Mutating a minibinder against a plant phosphotransfer protein

A histidine stands at one edge of this binding site, the residue through which proteins of this family relay a phosphoryl group. The target is a histidine-containing phosphotransfer protein from Brassicales, possibly a single domain of it, and the binder is an 85-residue minibinder. All structures and effects on binding here are a prediction model's estimates, and none has been measured.

Target sequence: MDALISQLQRQFRDYTISLYQQGFLDDQFTELKKLQDDGSPDFVAEVLTLFFEDCVKLISNMARSLDKTTGAVDFSQVGASVHQLKGSSSSVGAKRVKALCVSFKEYCEAKNYEGCVRCLQQVDIEYKALKTKLQDMFNLEKQIIQAGGRVPQVDIN

Starting binder: SNSDDEELKRQLIRLFISLYFLFFEVLDDDDDGDDDDDEEAEEEAKAILKELRKLKEKANPKLARMTEKLEKIVEAFLEKIKENN

Backbone model:
């Protein structure tokens, strides 16, 4: 049991570090984790659940605003959705999604339809990739707890 | 009941996102040089603080503890803005 806990804790630490090294997460995710404690043990997971729900809604809204078959493209509405996604991704430390929103905002301001369509496609890919990575991280946490261990703090620096 | 607790938790999470959205807008260099930014930020922070306090009155002990953490963060932000004015 103690050997299993130590192995799972090492896997969790290495996996978490790799998410920062690959640019899936930034320091704001560390700040988010600091707010979680024994009184709110699911806080991070619940914040991320809401974030991913918002991603689905915002991507759907932007796809409709970019759909030429329903009328003229509404770059102002796309820009508003990008602004919301930039704020939400910043709040949770979703570094790759935030970076895409910076480029996306520039394309919206330039009314560059092709650039906006490419950025929307990339946002969809990156938020789904992040969601999968975080699900794997939470599965490791669950295994540590089920084995009777404590989820370790990970020193990114 | 359980649905009331879940709704309060959802409200707290929305306030967390709004708070850090606000922090990142204030720190973002995109809008440099606009004096209105501090006054708008102060109003938004006060609104978030008011909602956190209302939420704390209804919250169970676990949710109230998290609410207090955010409350302290907002209060520190407001003190920093007032020192600059």
């Amino acid at each position: 049991m103690d050997a299993l806990i130590s192995q799972l804790q090492r896997q969790f630490r290495d996996y978490t570090i790799s998410l920062y090294q690959q640019g899936f997460l930034d320091d704001q995710f560390t700040e988010l984790k600091k707010l979680q404690d024994d009184g709110s043990p699911d806080f991070v997971a619940e914040v991320l659940t809401l974030f991913f729900e918002d991603c689905v809604k915002l991507i759907s809204n932007m796809a409709r605003s970019l759909d030429k078959t329903t009328g003229a493209v509404d770059f102002s509405q796309v820009g508003a959705s990008v602004h919301q996604l930039k704020g939400s991704s910043s709040s949770v430390g979703a570094k790759r999604v935030k970076a895409l929103c910076v480029s996306f905002k520039e394309y919206c301001e330039a009314k560059n339809y092709e650039g906006c369509v490419r950025c929307l496609q990339q946002v969809d890919i990156e938020y789904k990739a992040l969601k999968t990575k975080l699900q794997d991280m939470f599965n490791l946490e669950k295994q540590i707890i089920q084995a009777g261990g404590r989820v370790p703090q990970v020193d990114i620096n | 009941s359980n649905s009331d607790d879940e709704e309060l938790k959802r409200q707290l999470i929305r306030l967390f996102i709004s708070l850090y959205f606000l922090f990142f807008e204030v720190l973002d260099d995109d809008d440099d040089g606009d004096d209105d930014d501090d006054e708008e930020a102060e109003e938004e922070a006060k609104a978030i603080l008011k909602e956190l306090r209302k939420l704390k009155e209804k919250a169970n002990p676990k949710l109230a503890r998290m609410t207090e953490k955010l409350e302290k963060i907002v209060e520190a932000f407001l003190e920093k803005i007032k020192e600059n004015n």

The binder's first helix runs from the target's acidic E46, E53 and D54, across its nonpolar L32, L35, V47 and L50, to the histidine, H83, and nearby K86. The binder's third helix meets the target around L35 and the loop holding D37. The starting design is the initial running best.

The first candidate carries F16Y, in the first helix, where the phenylalanine rests against the target's L32, L35 and V47. What follows for binding is a predicted enhancement. The tyrosine keeps those contacts and adds hydrogen bonds to the target's Q28 and the backbone of S91. Its ring probably suits the nonpolar patch while its hydroxyl satisfies the polar rim. F16Y enters the running best.

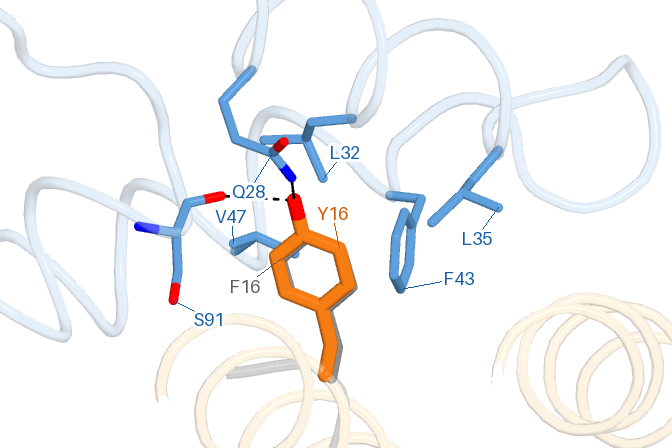
F16Y with the target's Q28, L32, L35, F43, V47 and S91, showing the old side chain in gray, the new one in orange and target residues in blue. Dashes in these pictures mark polar contacts in a single prediction; the text counts only contacts that most of the models share.

Next is I13T/E25N/I73N. The binder's I13 lies against the target's E46, V47 and L50, while E25 grazes H83 and I73, in the third helix, grazes L35. As a variant of the running best, this is predicted to be a weaker binder. The threonine retains only V47, both asparagines stay marginal, and the binder's K9 and R14 lose their salt bridges. A polar group beside nonpolar surface may be costly, but the three mutations cannot be separated.

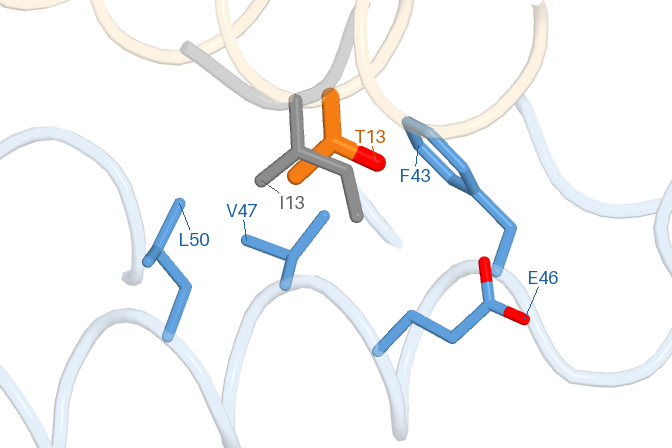
I13T with the target's F43, E46, V47 and L50.

In L12R/Y20M/I73L, the binder's L12 starts out brushing the target's F43, Y20 lies against Q28 and S91, and I73 brushes L35. Together these mutations make it bind worse in the model. The arginine hydrogen-bonds to the target's S40 and the leucine settles against L35, but the methionine loses Q28, and the binder's K9 lets go of E46. The losses may outweigh the gains, with no single mutation clearly responsible.

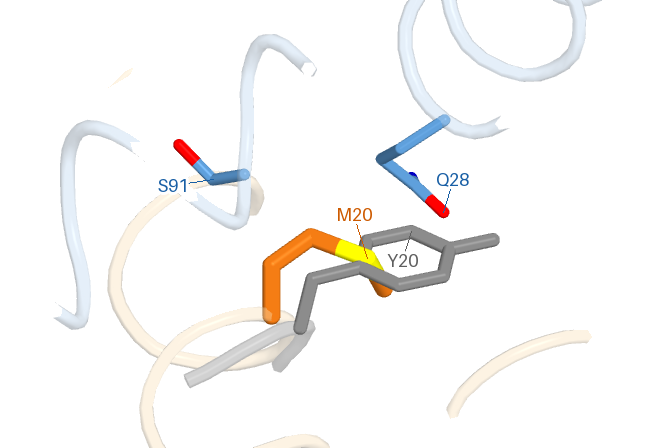
Y20M with the target's Q28 and S91.

The binder is then changed by L12A alone, shortening the leucine that skims the target's F43. The computed effect on binding is impairment. The alanine has no lasting contact, and the binder's M66 loses the target's S40. The leucine may help seat its neighbours in this design, though so light a contact explains little.

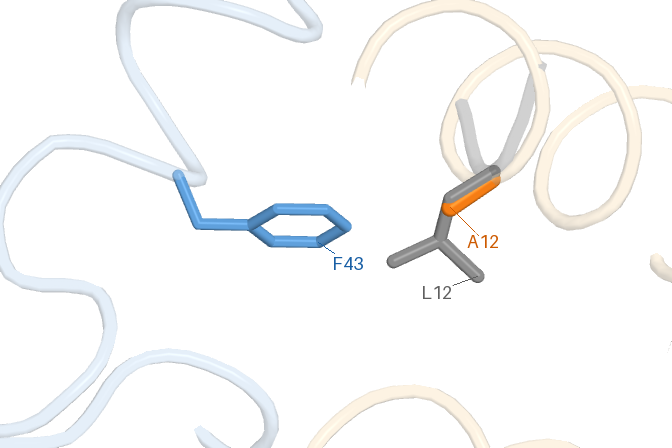
L12A with the target's F43.

A41D falls in the binder's second helix, at an alanine with no persistent target contact. The variant is expected to be a weaker binder than the running best. The aspartate makes no contact either, yet the binder's F21 loses the target's Q84 and S91, and K62 loses G39. Aspartate favors a helix less than alanine does, so an indirect effect through the fold is plausible.

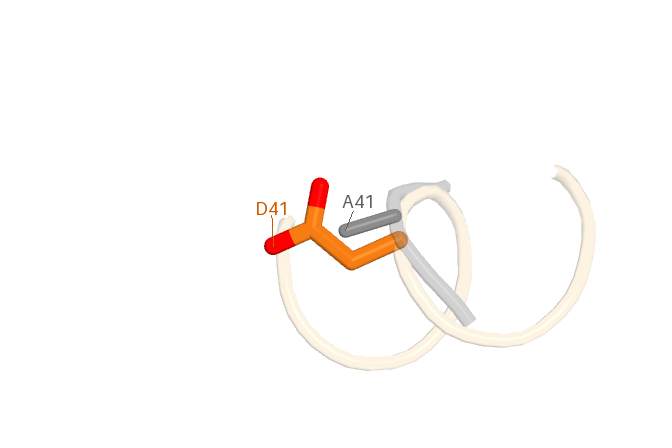
A41D, with no target residue close enough to be drawn.

K9F replaces a first-helix lysine that leans on the target's E46 and forms a salt bridge with it. This makes the binder bind worse, by prediction. The ring reaches the target's F43 and E46, but the salt bridge goes, as do backbone hydrogen bonds linking the binder's I17 and F21 with the target's S91. In this setting, the added packing apparently does not cover those losses.

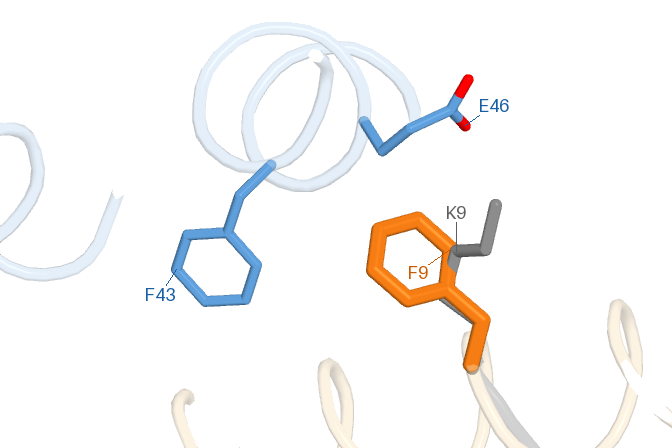
K9F with the target's F43 and E46.

The binder is changed by I17L, where the isoleucine touches the target's S91 and shares a backbone hydrogen bond with it. Impaired binding is the predicted result. The leucine contacts the target's L50 instead, and the binder's F24 shifts from Q28 to K86. Since the two side chains are isomers, shape probably matters here as well as hydrophobicity.

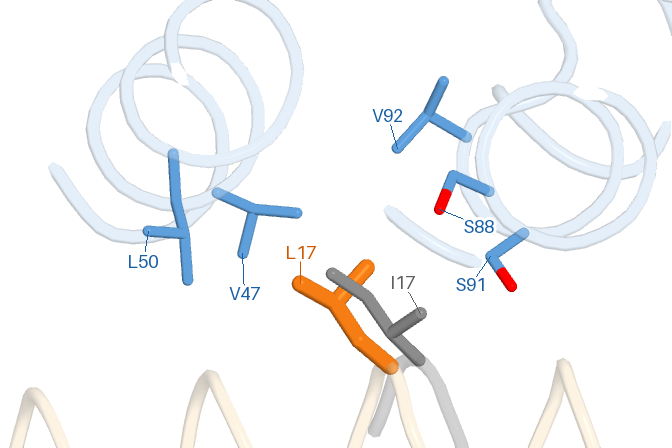
I17L with the target's V47, L50, S88, S91 and V92.

E25L alters a glutamate late in the first helix, in light contact with the target's H83. Against the running best, it is modelled as a weaker binder. The leucine finds no stable partner, and the binder's I17 and F21 again lose their hydrogen bonds with the target's S91. An acid able to pair with the histidine may suit this edge better.

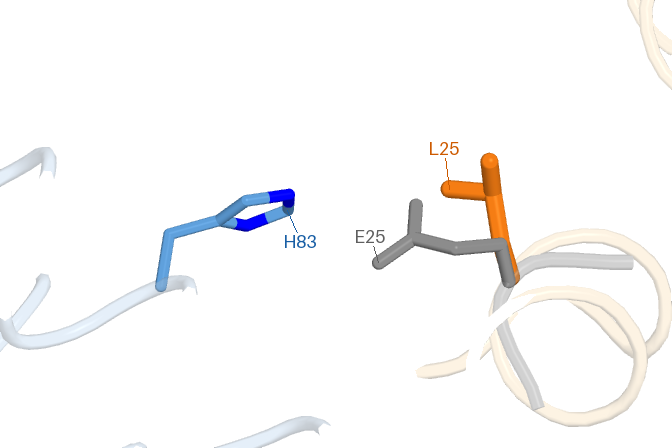
E25L with the target's H83.

Y20I exchanges the tyrosine lying against the target's Q28 and S91. The mutation is predicted to make the binder bind worse. The isoleucine touches both residues, but the neighbouring binder residue F21 loses the target's Q84 and S91. As the earlier methionine also appears in a poorer candidate, a broad ring may hold this stretch in place better than an aliphatic chain.

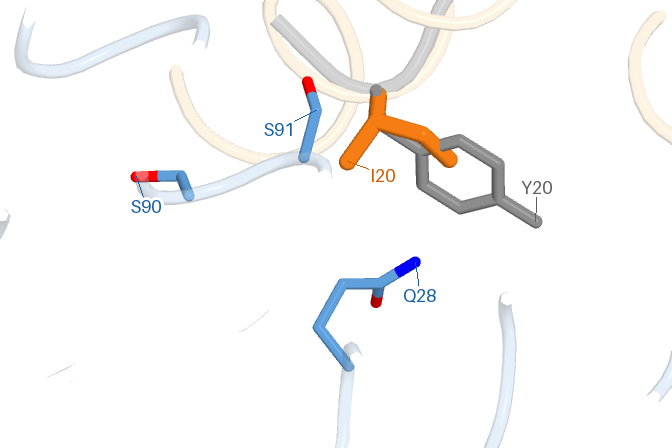
Y20I with the target's Q28, S90 and S91.

The binder is next changed by R14Y. The arginine lies along the target's L50 and forms a salt bridge with D54, though it is also near the like-charged K57. What follows for binding is a computed impairment. The tyrosine holds no consistent contact. Arginine likely fits because its long stem covers the leucine while its charged tip reaches the acid.

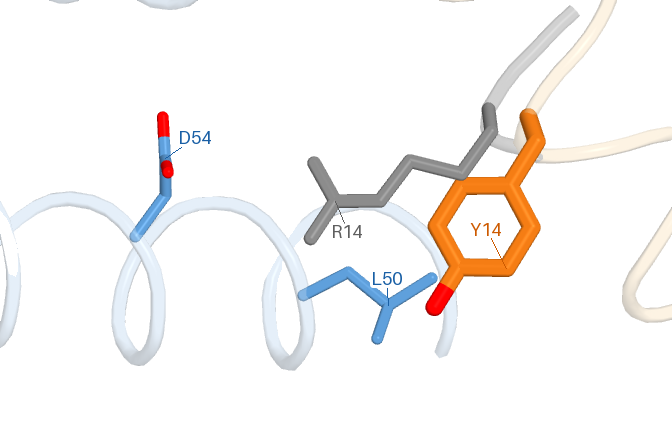
R14Y with the target's L50 and D54.

L70M changes a third-helix leucine that sits against the target's L35. As a variant of the running best, it is a weaker binder in the prediction. The methionine only skims L35. A branched, less flexible side chain may fill this spot more firmly.

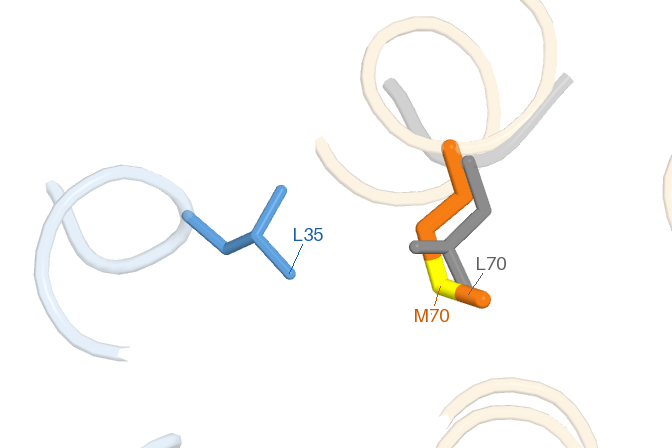
L70M with the target's L35.

D28E/D31A/M66L spans three parts of the binder. D28 ends the first helix with a salt bridge to the target's K86, D31 is in a loop with no regular contact, and M66, in the third helix, touches the target's L35, S40 and F43. The combination is expected to make the binder bind better. The glutamate reaches both K86 and K98, the alanine stays clear, and the leucine keeps F43. The binder's Y16 and I17 also gain the target's F43 and V47, respectively. Longer acidic reach and tighter central packing could both contribute, but no mutation is isolated. All three join the running best.

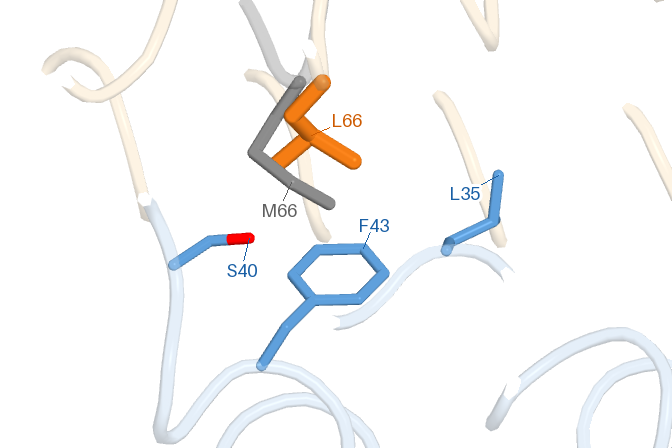
M66L with the target's L35, S40 and F43.

The binder is now changed by I13A, at an isoleucine touching the target's F43, E46, V47 and L50. The predicted consequence is enhanced binding. The alanine keeps only E46 and V47, and the binder's K9 moves its salt bridge from E46 to D42. A small nonpolar residue may let the helix settle more comfortably, without the hydroxyl that threonine brought to the earlier, poorer combination. I13A is carried forward.

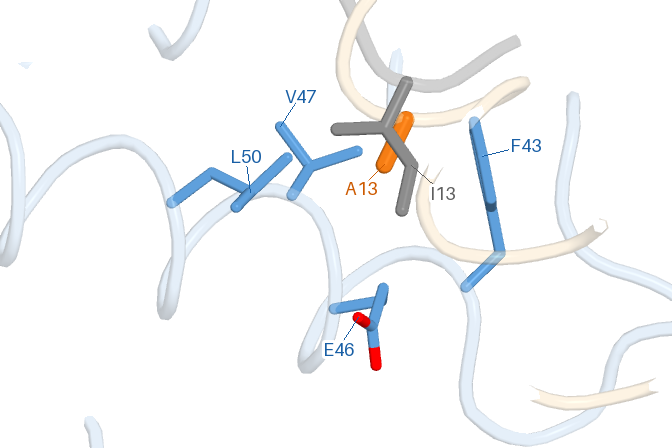
I13A with the target's F43, E46, V47 and L50.

K9F returns, with the lysine now paired to the target's D42. As a variant of the running best, it is predicted to be about as effective a binder. The ring spreads over the target's S40, D42, F43 and E46, and the binder's D29 gains a salt bridge with K86. These gains may now offset the lost lysine pairing, which suggests that the mutation's effect depends on its surroundings. K9 stays.

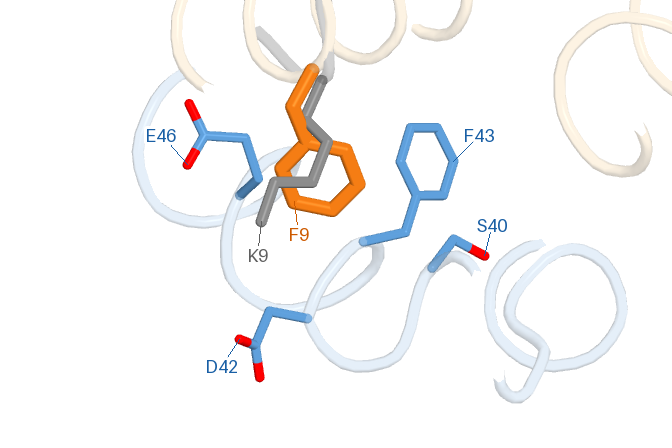
K9F with the target's S40, D42, F43 and E46.

R10K/F24D/R65T comes next. The binder's R10 touches the target's L50 and bridges to E46 and E53, F24 covers H83, K86, G87 and S90, and R65 pairs with D37. With these mutations it binds about the same in the model. The lysine keeps only L50 and the threonine scarcely reaches D37, but the aspartate forms salt bridges with K86 and K98 and a hydrogen bond with S90. Gains at the basic patch may balance losses elsewhere. The running best is unchanged.

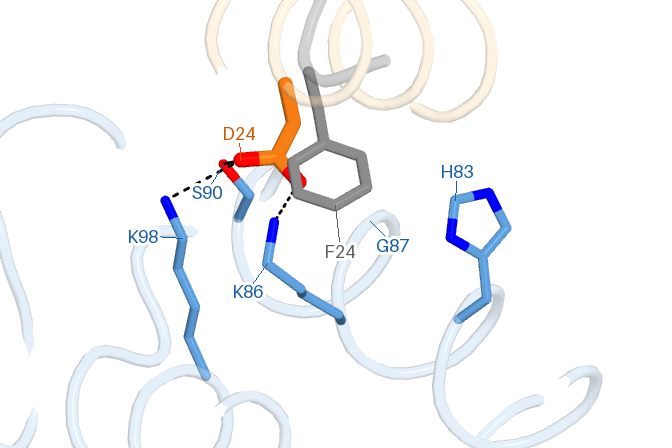
F24D with the target's H83, K86, G87, S90 and K98.

The binder is changed by L12A once more, the leucine still just brushing the target's F43. This time essentially no net effect on binding is predicted. The alanine also brushes F43, while the binder's F24 trades the target's H83 and K86 for Q28. The leucine seems less important in this design, although the contacts do not show why. L12 is retained.

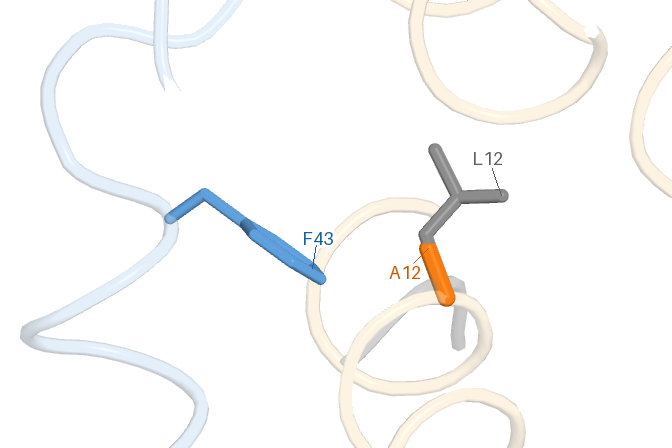
L12A with the target's F43.

R10W/Y16L/I17K replaces three first-helix residues. R10 pairs with the target's E46 and E53, Y16 fills the nonpolar patch and hydrogen-bonds to Q28 and S91, and I17 meets V47 and S91. The variant is predicted to be a far weaker binder than the running best. The model cannot place it reliably, so its contacts are unknown. Lost salt bridges, a missing ring and a charge beside nonpolar surface could each contribute.

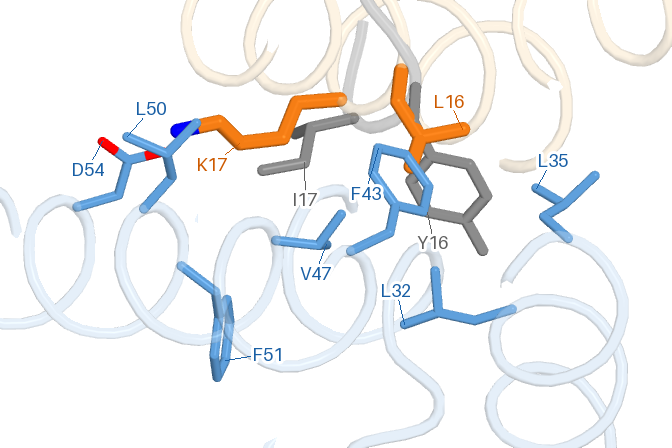
Y16L and I17K, laid onto the earlier design's pose, with the target's L32, L35, F43, V47, L50, F51 and D54.

In E25M/K62V/L70P, the binder's E25 starts with a hydrogen bond to the target's H83, K62 rests on G39, and L70 lightly touches L35. These mutations make it bind far worse, as computed. The methionine lies against H83, K86 and G87, the valine keeps G39, and the proline has no stable contact. The binder's Y16 also loses packing against the target's F43 and S91. Proline disrupting the third helix is a reasonable suspect, though it is not tested alone.

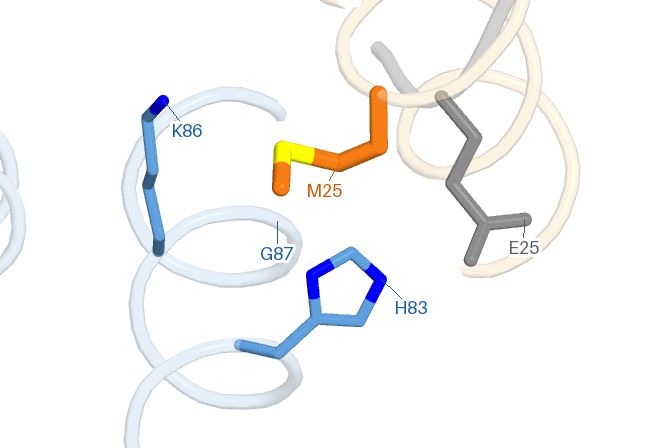
E25M with the target's H83, K86 and G87.

The best design overall is therefore I13A/F16Y/D28E/D31A/M66L. It is predicted to bind far better than the start, and its modelled interface is confident.

Final binder: SNSDDEELKRQLARLYISLYFLFFEVLEDDADGDDDDDEEAEEEAKAILKELRKLKEKANPKLARLTEKLEKIVEAFLEKIKENN

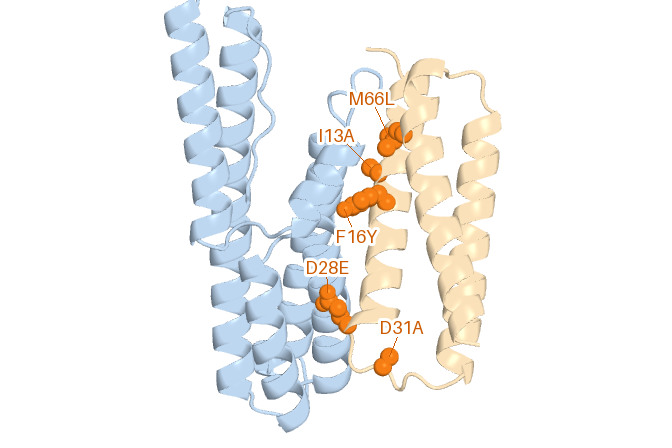
The final complex, with the target in pale blue, the binder in pale orange and side chains that differ from the start as orange spheres.

For this target, the predictions favor a helix with a nonpolar centre and matching charges at its ends. At the centre they favor tyrosine at binder position 16, covering the target's L32, L35, F43 and V47 while hydrogen-bonding to Q28 and S91. Around it they prefer alanine at 13, isoleucine at 17 and tyrosine at 20, with F21 lying against the target's Q84 and G87.

The target's acidic side is best met by basic residues, most clearly the binder's R14 opposite D54, with K9 and R10 more open to exchange. At the other end, the favored design sets its acidic E25, E28 and D29 against the target's H83, K98 and K105, and position 24 can be aromatic or, in one combination, acidic. Its third helix places leucines at 66 and 70 near the target's L35, with R65 and K69 pairing with D37.

The predictions argue against swapping the binder's R14 or E25 for uncharged bulk, giving up the ring at 20, or putting helix-unfriendly residues into the supporting helices. Polar or charged side chains at 13 and 17 also look risky, though they appear only in combinations. Extra contacts alone are no guide, and a mutation is best reassessed once the design around it has changed.